Antibody Substitutions at a Loop Serine of an HNH Endonuclease

A loop serine, just after a proline, marks this site on the target, an HNH endonuclease: three heavy-chain side chains of the starting antibody Fv converge on it. All structures and binding outcomes described here come from computational prediction rather than measurement.

Target: MPPDVKFCYTCDSDEPHRPLTGKEKAWLKNRTGRRNVDEFLMCKAPSCRNVRTGFNKRPFDPVIRVPLPD

Starting design: VH: EVQLVQSGAEVKKPGASVKVSCKASGYTLTGFYIYWVRQAPGQGLEWIGEIDFYDGETNFNEKFKSRATLTVDTSTSTAYLELSSLRSEDTAVYYCARPGSKDYWGQGTLVTVSS VL: DIQMTQSPSSLSASVGDRVTITCKASQNIDDELAWFQQKPGKAPKGLIYSANILLSGVPSRFSGSGSGTDFTLTISSLQPEDFATYYCQQLDKKPLTFGQGTKVEIK

In silico complex, binder last:
């Protein structure tokens, strides 16, 4: 699948993004209280992990990043 | 254009602390991580940790967590690494970096720890 | 910690040669692998992230491949400015470990 290139608010640049994994979705649901987080994409730039939707480049304020696992 | 400018070289005795600064210019966004990486003479690269400029959240290499402090001052766009209880094996060039699809690296700060 | 093992530790090659450097992770890291170039006395410079995506401004002679545990950096036609040490780094789990480096020398 070609990378989903979208603007990343925190990188201030167009970056490849990917869908969240099941674990990441579970985390984001718990973090935000949302019932559905399937629309979120994570920035793949090194160490970024910022999240956006397809249309909303800044869905959260303050921004939310997927945690770097141990 | 984004630039990371680090503080100058330091010479320290064992047991002392050092604080290295990393000033970002030409880039006004908060919310990116600044990496800290070191390289001992003739050796490879070692990741120390990272800090989010937006909220000060950190991730550490556990090896350094008890002795390293990462901070940011958003008003001056400056990140800091403080390393305490220095030992001779802490002698290295310390780099800050902002990773991304275009990465930015500081010029490095040599910290020498000797008796 | 995830161990990153590069091969070879050093190599010599001629201008125009195809150079291949490998990096092996001690456990699955999916595609969370970056490559860096470092010249003596200089900071590292990113070349590739997510195993195969070139950073902005990196010449197209550089390419990356692999996933899981086995990764490769290829320089399709070595140039004199490619004399450097190359490092891989995994970005999957803390600590974000580097390989030990591969020194590329021009014959």
């Amino acid at each position: 699948m070609p990378p989903d290139v979208k603007f990343c608010y925190t990188c201030d640049s167009d970056e490849p993004h990917r869908p969240l994994t099941g674990k990441e979705k579970a985390w984001l649901k718990n973090r935000t209280g949302r019932r559905n987080v399937d629309e979120f994409l994570m920035c793949k730039a090194p160490s970024c992990r910022n999240v956006r939707t397809g249309f909303n480049k800044r869905p959260f304020d303050p921004v939310i990043r997927v945690p770097l696992p141990d | 254009e984004v630039q990371l400018v680090q503080s100058g070289a330091e010479v320290k005795k064992p047991g002392a602390s050092v604080k290295v600064s990393c000033k970002a210019s030409g880039y006004t966004l908060t919310g990116f991580y600044i990496y800290w990486v070191r390289q001992a003479p003739g050796q490879g690269l070692e990741w120390i940790g990272e800090i989010d400029f937006y909220d000060g959240e950190t991730n550490f290499n556990e090896k350094f967590k008890s002795r390293a402090t990462l901070t940011v001052d958003t008003s001056t766009s400056t990140a800091y690494l403080e390393l305490s209880s220095l030992r001779s094996e802490d002698t290295a060039v310390y780099y800050c970096a902002r990773p991304g699809s275009k990465d930015y690296w500081g010029q490095g700060t040599l910290v020498t720890v000797s008796s | 910690d995830i161990q990153m093992t590069q091969s070879p530790s050093s190599l010599s090659a001629s201008v125009g040669d195809r150079v291949t450097i490998t990096c092996k992770a001690s456990q699955n890291i999916d595609d969370e692998l970056a490559w860096f170039q470092q010249k003596p006395g200089k900071a590292p410079k990113g070349l590739i992230y997510s195993a195969n995506i070139l950073l902005s401004g990196v010449p197209s002679r550089f390419s990356g491949s692999g996933s899981g545990t086995d990764f490769t950096l290829t320089i399709s036609s070595l140039q004199p400015e490619d004399f450097a040490t190359y490092y891989c780094q995994q970005l999957d789990k803390k600590p974000l470990t580097f390989g030990q480096g591969t020194k590329v020398e021009i014959k």

Numbering is sequential along each chain. Antibody residues are labelled heavy-chain or light-chain, and their contact partners belong to the target. The starting design is the initial lead.

1. Heavy-chain Asp52Tyr replaces a CDR-H2 salt bridge to target Arg65. Grafting it onto the current lead loosens the predicted grip, and it is dropped. No reliable bound structure emerges; the lost charge or crowding by neighbouring heavy-chain Tyr33 may be responsible.

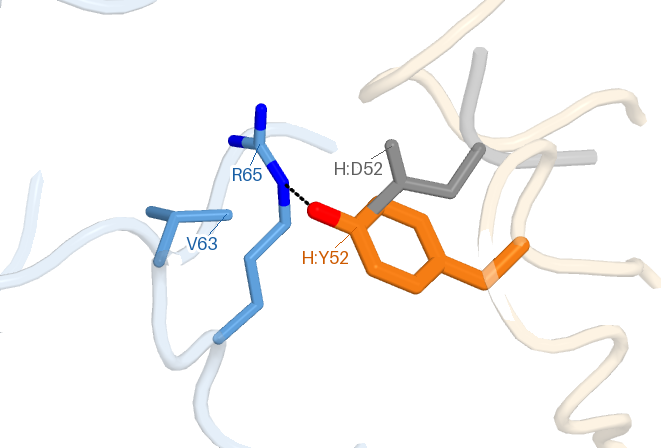
Heavy-chain Asp52Tyr near target Val63 and Arg65, with the old side chain gray, the new one orange and target residues blue. Here and below, any dashes link polar atoms that lie close in one sampled model; the text goes by what most predictions agree on, which may be fewer bonds.

2. Light-chain Leu96Phe alters a CDR-L3 residue resting against target Leu68. Its predicted binding is judged far worse, and leucine stays. The complex cannot be modelled with confidence, but a rigid ring may be too large for this hydrophobic contact.

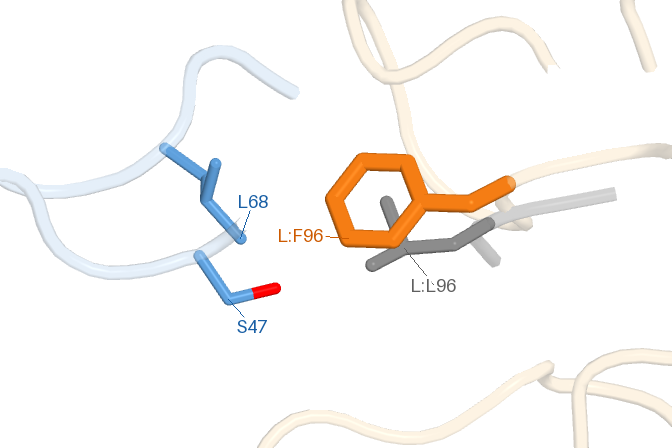
Light-chain Leu96Phe beside target Ser47 and Leu68.

3. Heavy-chain Leu29Glu + Gly31Asp changes CDR-H1, where the leucine has no steady target contact and the glycine backbone hydrogen-bonds to Arg65. The predicted association deteriorates sharply, and both are discarded. With no dependable structure, the cause is uncertain; either acid could distort the loop.

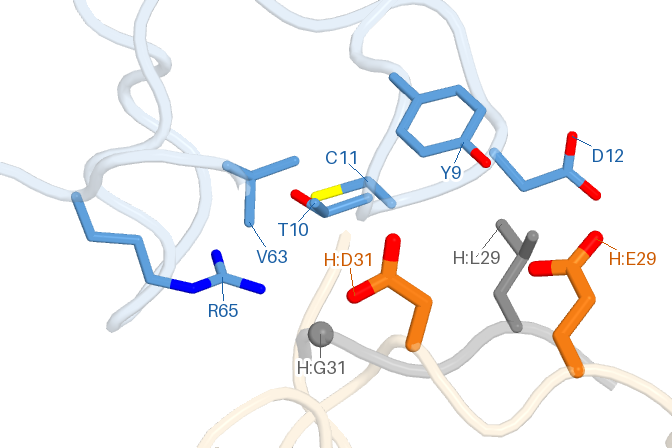
Heavy-chain Leu29Glu + Gly31Asp near target Tyr9 to Asp12, Val63 and Arg65.

4. Heavy-chain Tyr54Glu + light-chain Asp92Tyr replaces a tyrosine that hydrogen-bonds to target Asp61 and lies against Pro62, and an aspartate grazing Leu68 and Pro69. Predicted binding is essentially unchanged, so the current lead stands. Both new residues only brush the target. Heavy-chain Pro99 gains contact with Ser47, while heavy-chain Arg98 loses its hydrogen bond to the Cys11 backbone. Both substituted positions appear peripheral.

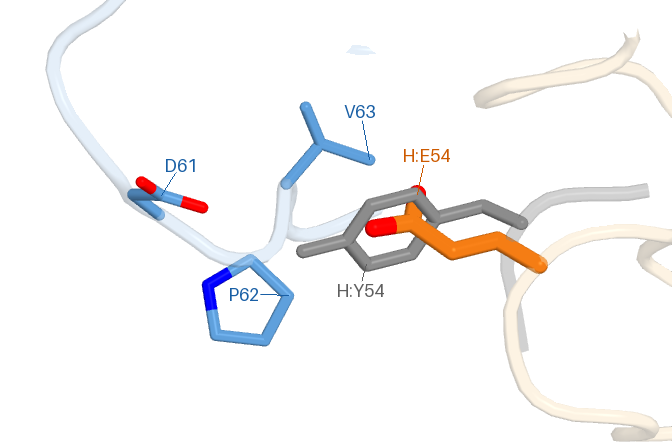
Heavy-chain Tyr54Glu beside target Asp61, Pro62 and Val63.

5. Heavy-chain Tyr33Val shrinks a CDR-H1 residue lying against target Ser47 and Arg65. Predicted binding is improved, and the variant becomes the current lead. Valine keeps both contacts, and light-chain Glu32 gains a salt bridge to Lys44. The smaller side chain may let the antibody settle more comfortably.

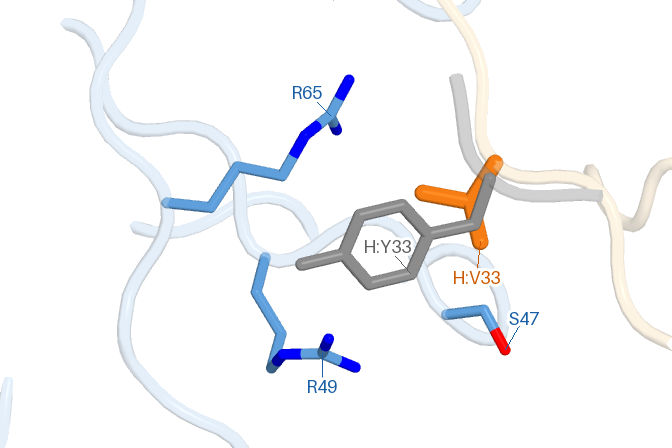
Heavy-chain Tyr33Val among target Ser47, Arg49 and Arg65.

6. Light-chain Glu32Tyr + Tyr49Phe removes that Lys44 salt bridge and the hydroxyl of a framework tyrosine that hydrogen-bonds to target Glu15 and covers Pro16, Ala45 and Pro46. The pair greatly tightens the predicted grip and is carried forward. Light-chain Tyr32 hydrogen-bonds to Arg18, while light-chain Phe49 keeps the nonpolar contacts. The new bond may contribute, although this step cannot separate the substitutions.

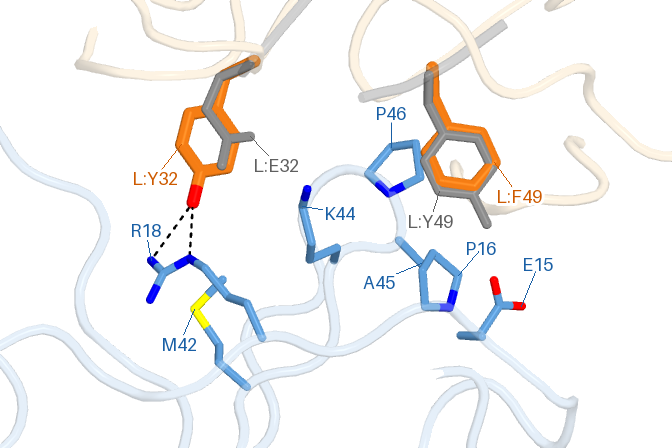
Light-chain Glu32Tyr + Tyr49Phe with target Glu15, Pro16, Arg18 and Lys44 to Pro46.

7. Light-chain Lys94Arg alters a CDR-L3 residue that lies along target Leu68 and Asp70, salt-bridges Asp70 and shares a backbone hydrogen bond with Pro69. Modelled binding is judged far worse, and lysine is retained. No trustworthy structure results. Since the charge is conserved, the broader guanidinium group may fit poorly.

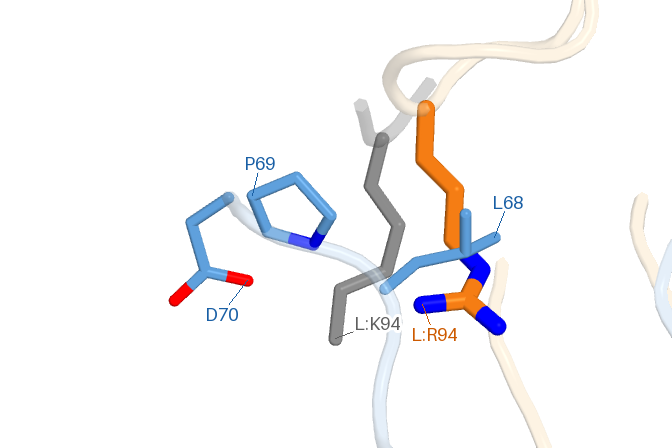
Light-chain Lys94Arg beside target Leu68, Pro69 and Asp70.

8. Heavy-chain Phe32Tyr + light-chain Leu91Asn changes a ring grazing target Arg65 and a leucine resting on Pro46. The computed association deteriorates, and neither is kept. The tyrosine skims Thr10 and Arg65, and the asparagine only brushes Pro46 and Leu68. Reduced nonpolar cover of Pro46 is a plausible cause, though it is not isolated.

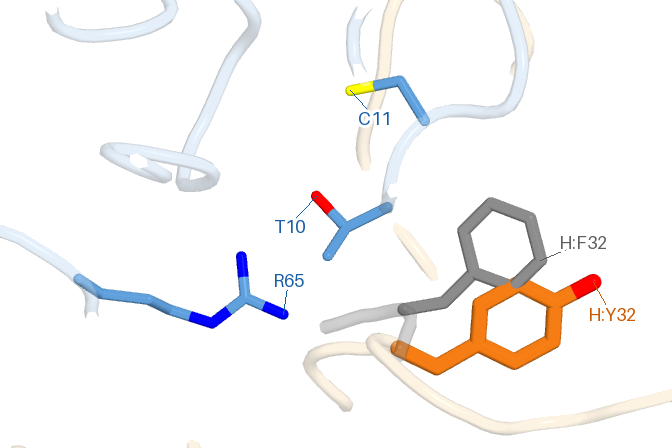
Heavy-chain Phe32Tyr near target Thr10, Cys11 and Arg65.

9. Light-chain Ser50Gln + Leu91Tyr enlarges a serine just reaching target Lys44 and the same leucine on Pro46. Predicted binding is left much as before, and the current lead remains. Glutamine settles against Lys44, tyrosine maintains the Pro46 contact, and heavy-chain Val33 lies against Ser47. A ring can apparently cover the proline as leucine does.

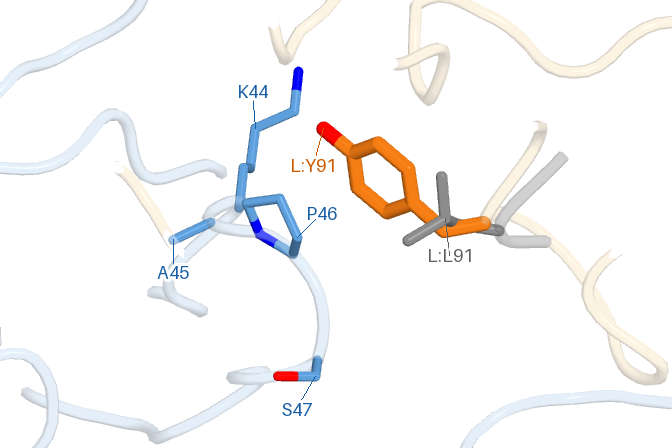
Light-chain Leu91Tyr with target Lys44, Ala45, Pro46 and Ser47.

10. Heavy-chain Tyr27His + Tyr35Trp exchanges one tyrosine grazing target Cys11 and another that touches and hydrogen-bonds to Ser47. Predicted binding is improved, and both enter the current lead. Histidine merely brushes Asp12, tryptophan preserves both Ser47 interactions, and light-chain Lys94 gains contact with Pro69. The larger indole may fill the space around Ser47 better, but a contribution from histidine cannot be excluded.

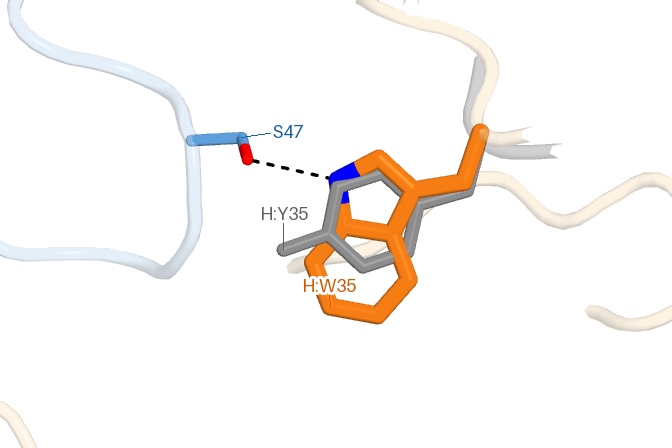
Heavy-chain Tyr35Trp beside target Ser47.

11. Heavy-chain Val33Tyr + Trp35Tyr restores the original tyrosines, replacing the valine now touching target Arg65 and the tryptophan on Ser47. This markedly loosens the predicted grip and is rejected. Both tyrosines contact Ser47, and heavy-chain Tyr33 also touches Arg65 and hydrogen-bonds to Arg49, but light-chain Lys94 loses its packing against Pro69. The extra hydrogen bond apparently cannot offset a poorer fit.

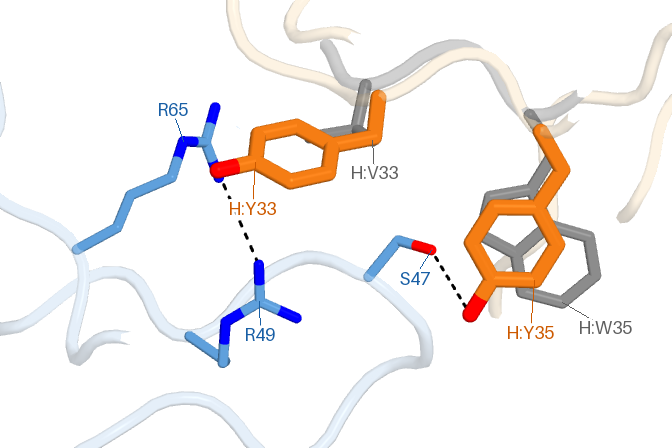
Heavy-chain Val33Tyr + Trp35Tyr among target Ser47, Arg49 and Arg65.

12. Heavy-chain Trp35Tyr + Ser101Arg replaces the tryptophan on target Ser47 and a CDR-H3 serine hydrogen-bonded to Glu15. Predicted binding is judged far worse, and both are set aside. Arginine forms a salt bridge with Glu15, but tyrosine now scarcely reaches Ser47, and light-chain Lys94 again loses its Pro69 packing. The long arginine may push the antibody out of position, compounding the loss of the indole.

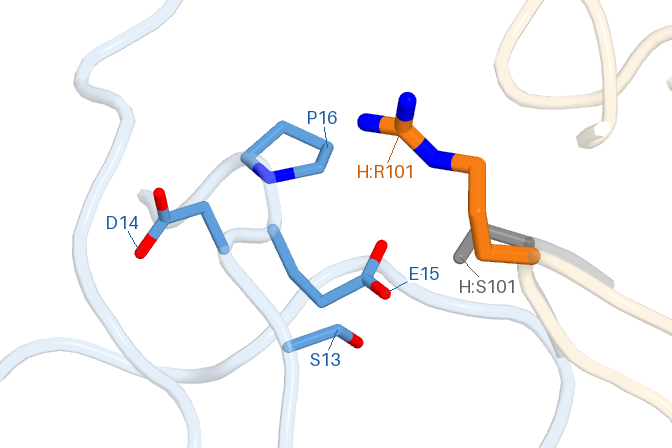
Heavy-chain Ser101Arg near target Ser13, Asp14, Glu15 and Pro16.

13. Heavy-chain Trp35Tyr + Asp52Tyr changes the Ser47 contact and the Arg65 salt bridge together. The predicted association deteriorates, leaving the current lead in place. Heavy-chain Tyr35 keeps only its Ser47 hydrogen bond, while heavy-chain Tyr52 lies against Arg65 and hydrogen-bonds to Arg49 and the Ser47 backbone. Heavy-chain Tyr54 bonds to Asp61, but heavy-chain Val33 loses Arg65 and light-chain Lys94 its Pro69 packing. Looser packing may outweigh the added bonds.

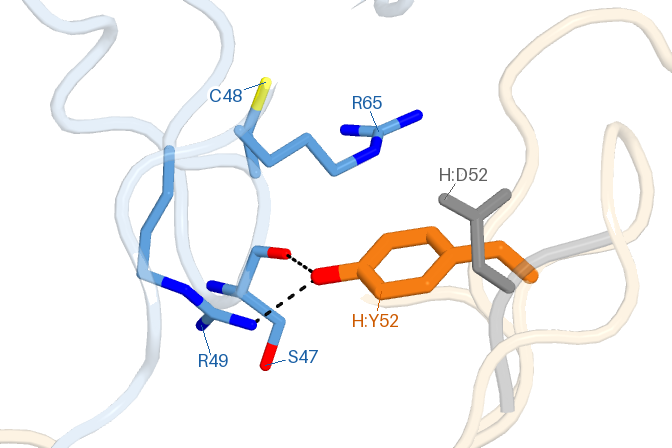
Heavy-chain Asp52Tyr with target Ser47, Cys48, Arg49 and Arg65.

14. Heavy-chain Asp52Tyr + light-chain Phe49Tyr replaces the Arg65 salt bridge and the ring covering target Pro16, Ala45 and Pro46. Predicted binding is essentially unchanged, and neither is adopted. Heavy-chain Tyr52 and Tyr54 behave as in step 13, and light-chain Tyr49 regains Glu15. Heavy-chain Val33 loses Arg65, and heavy-chain Trp35 its packing on Ser47. The comparison suggests that losing tryptophan caused the decline in step 13, and that heavy-chain Tyr52 is tolerable once the bulky tyrosine beside it in step 1 is gone.

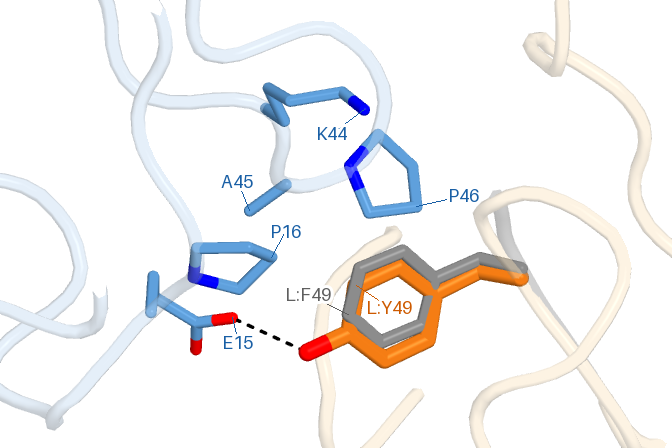
Light-chain Phe49Tyr near target Glu15, Pro16 and Lys44 to Pro46.

15. Light-chain Phe49Tyr alone adds a hydroxyl to the ring over target Pro16, Ala45 and Pro46. Predicted binding is preserved, and the current lead keeps phenylalanine. Tyrosine retains those contacts and hydrogen-bonds to Glu15, perhaps merely replacing bonds to water. The gain in step 6 therefore probably comes from light-chain Glu32Tyr.

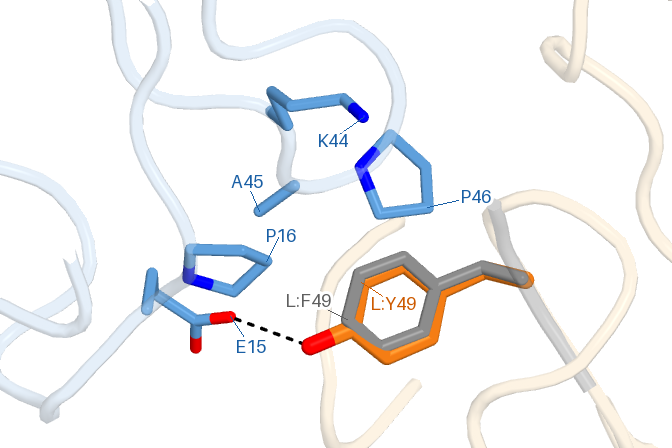
Light-chain Phe49Tyr with target Glu15, Pro16, Lys44, Ala45 and Pro46.

The best design is that of step 10, carrying heavy-chain Tyr27His + Tyr33Val + Tyr35Trp and light-chain Glu32Tyr + Tyr49Phe. Its interface is modelled with confidence, and its predicted binding is far better than at the start.

Final design: VH: EVQLVQSGAEVKKPGASVKVSCKASGHTLTGFVIWWVRQAPGQGLEWIGEIDFYDGETNFNEKFKSRATLTVDTSTSTAYLELSSLRSEDTAVYYCARPGSKDYWGQGTLVTVSS VL: DIQMTQSPSSLSASVGDRVTITCKASQNIDDYLAWFQQKPGKAPKGLIFSANILLSGVPSRFSGSGSGTDFTLTISSLQPEDFATYYCQQLDKKPLTFGQGTKVEIK

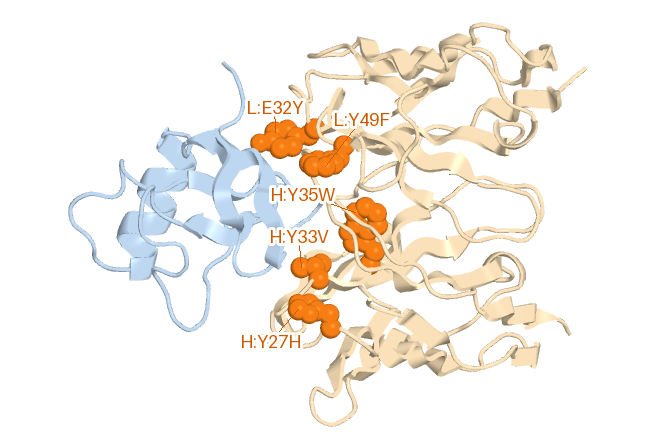
The whole final complex, with the target pale blue, the antibody pale orange and side chains differing from the start as orange spheres.

Around target Ser47 and Arg65, the predictions favor compact valine at heavy-chain 33 and tryptophan at heavy-chain 35. They retain heavy-chain Glu50 and Asp52 opposite Arg49 and Arg65, though Asp52 appears replaceable in this setting. On the light chain they favor tyrosine at 32 for Arg18, either phenylalanine or tyrosine at 49 over Pro16, Ala45 and Pro46, and leucine or tyrosine at 91 against Pro46. The target's Leu68 to Asp70 stretch is best served by light-chain Lys94 and Leu96.

The predictions disfavor arginine at light-chain 94, phenylalanine at light-chain 96 and a return to tyrosine at heavy-chain 33 or 35. Less certainly, because they appear only in pairs, they warn against acids at heavy-chain 29 and 31, arginine at heavy-chain 101 and asparagine at light-chain 91. Overall, they favor a close steric fit over additional polar bonds.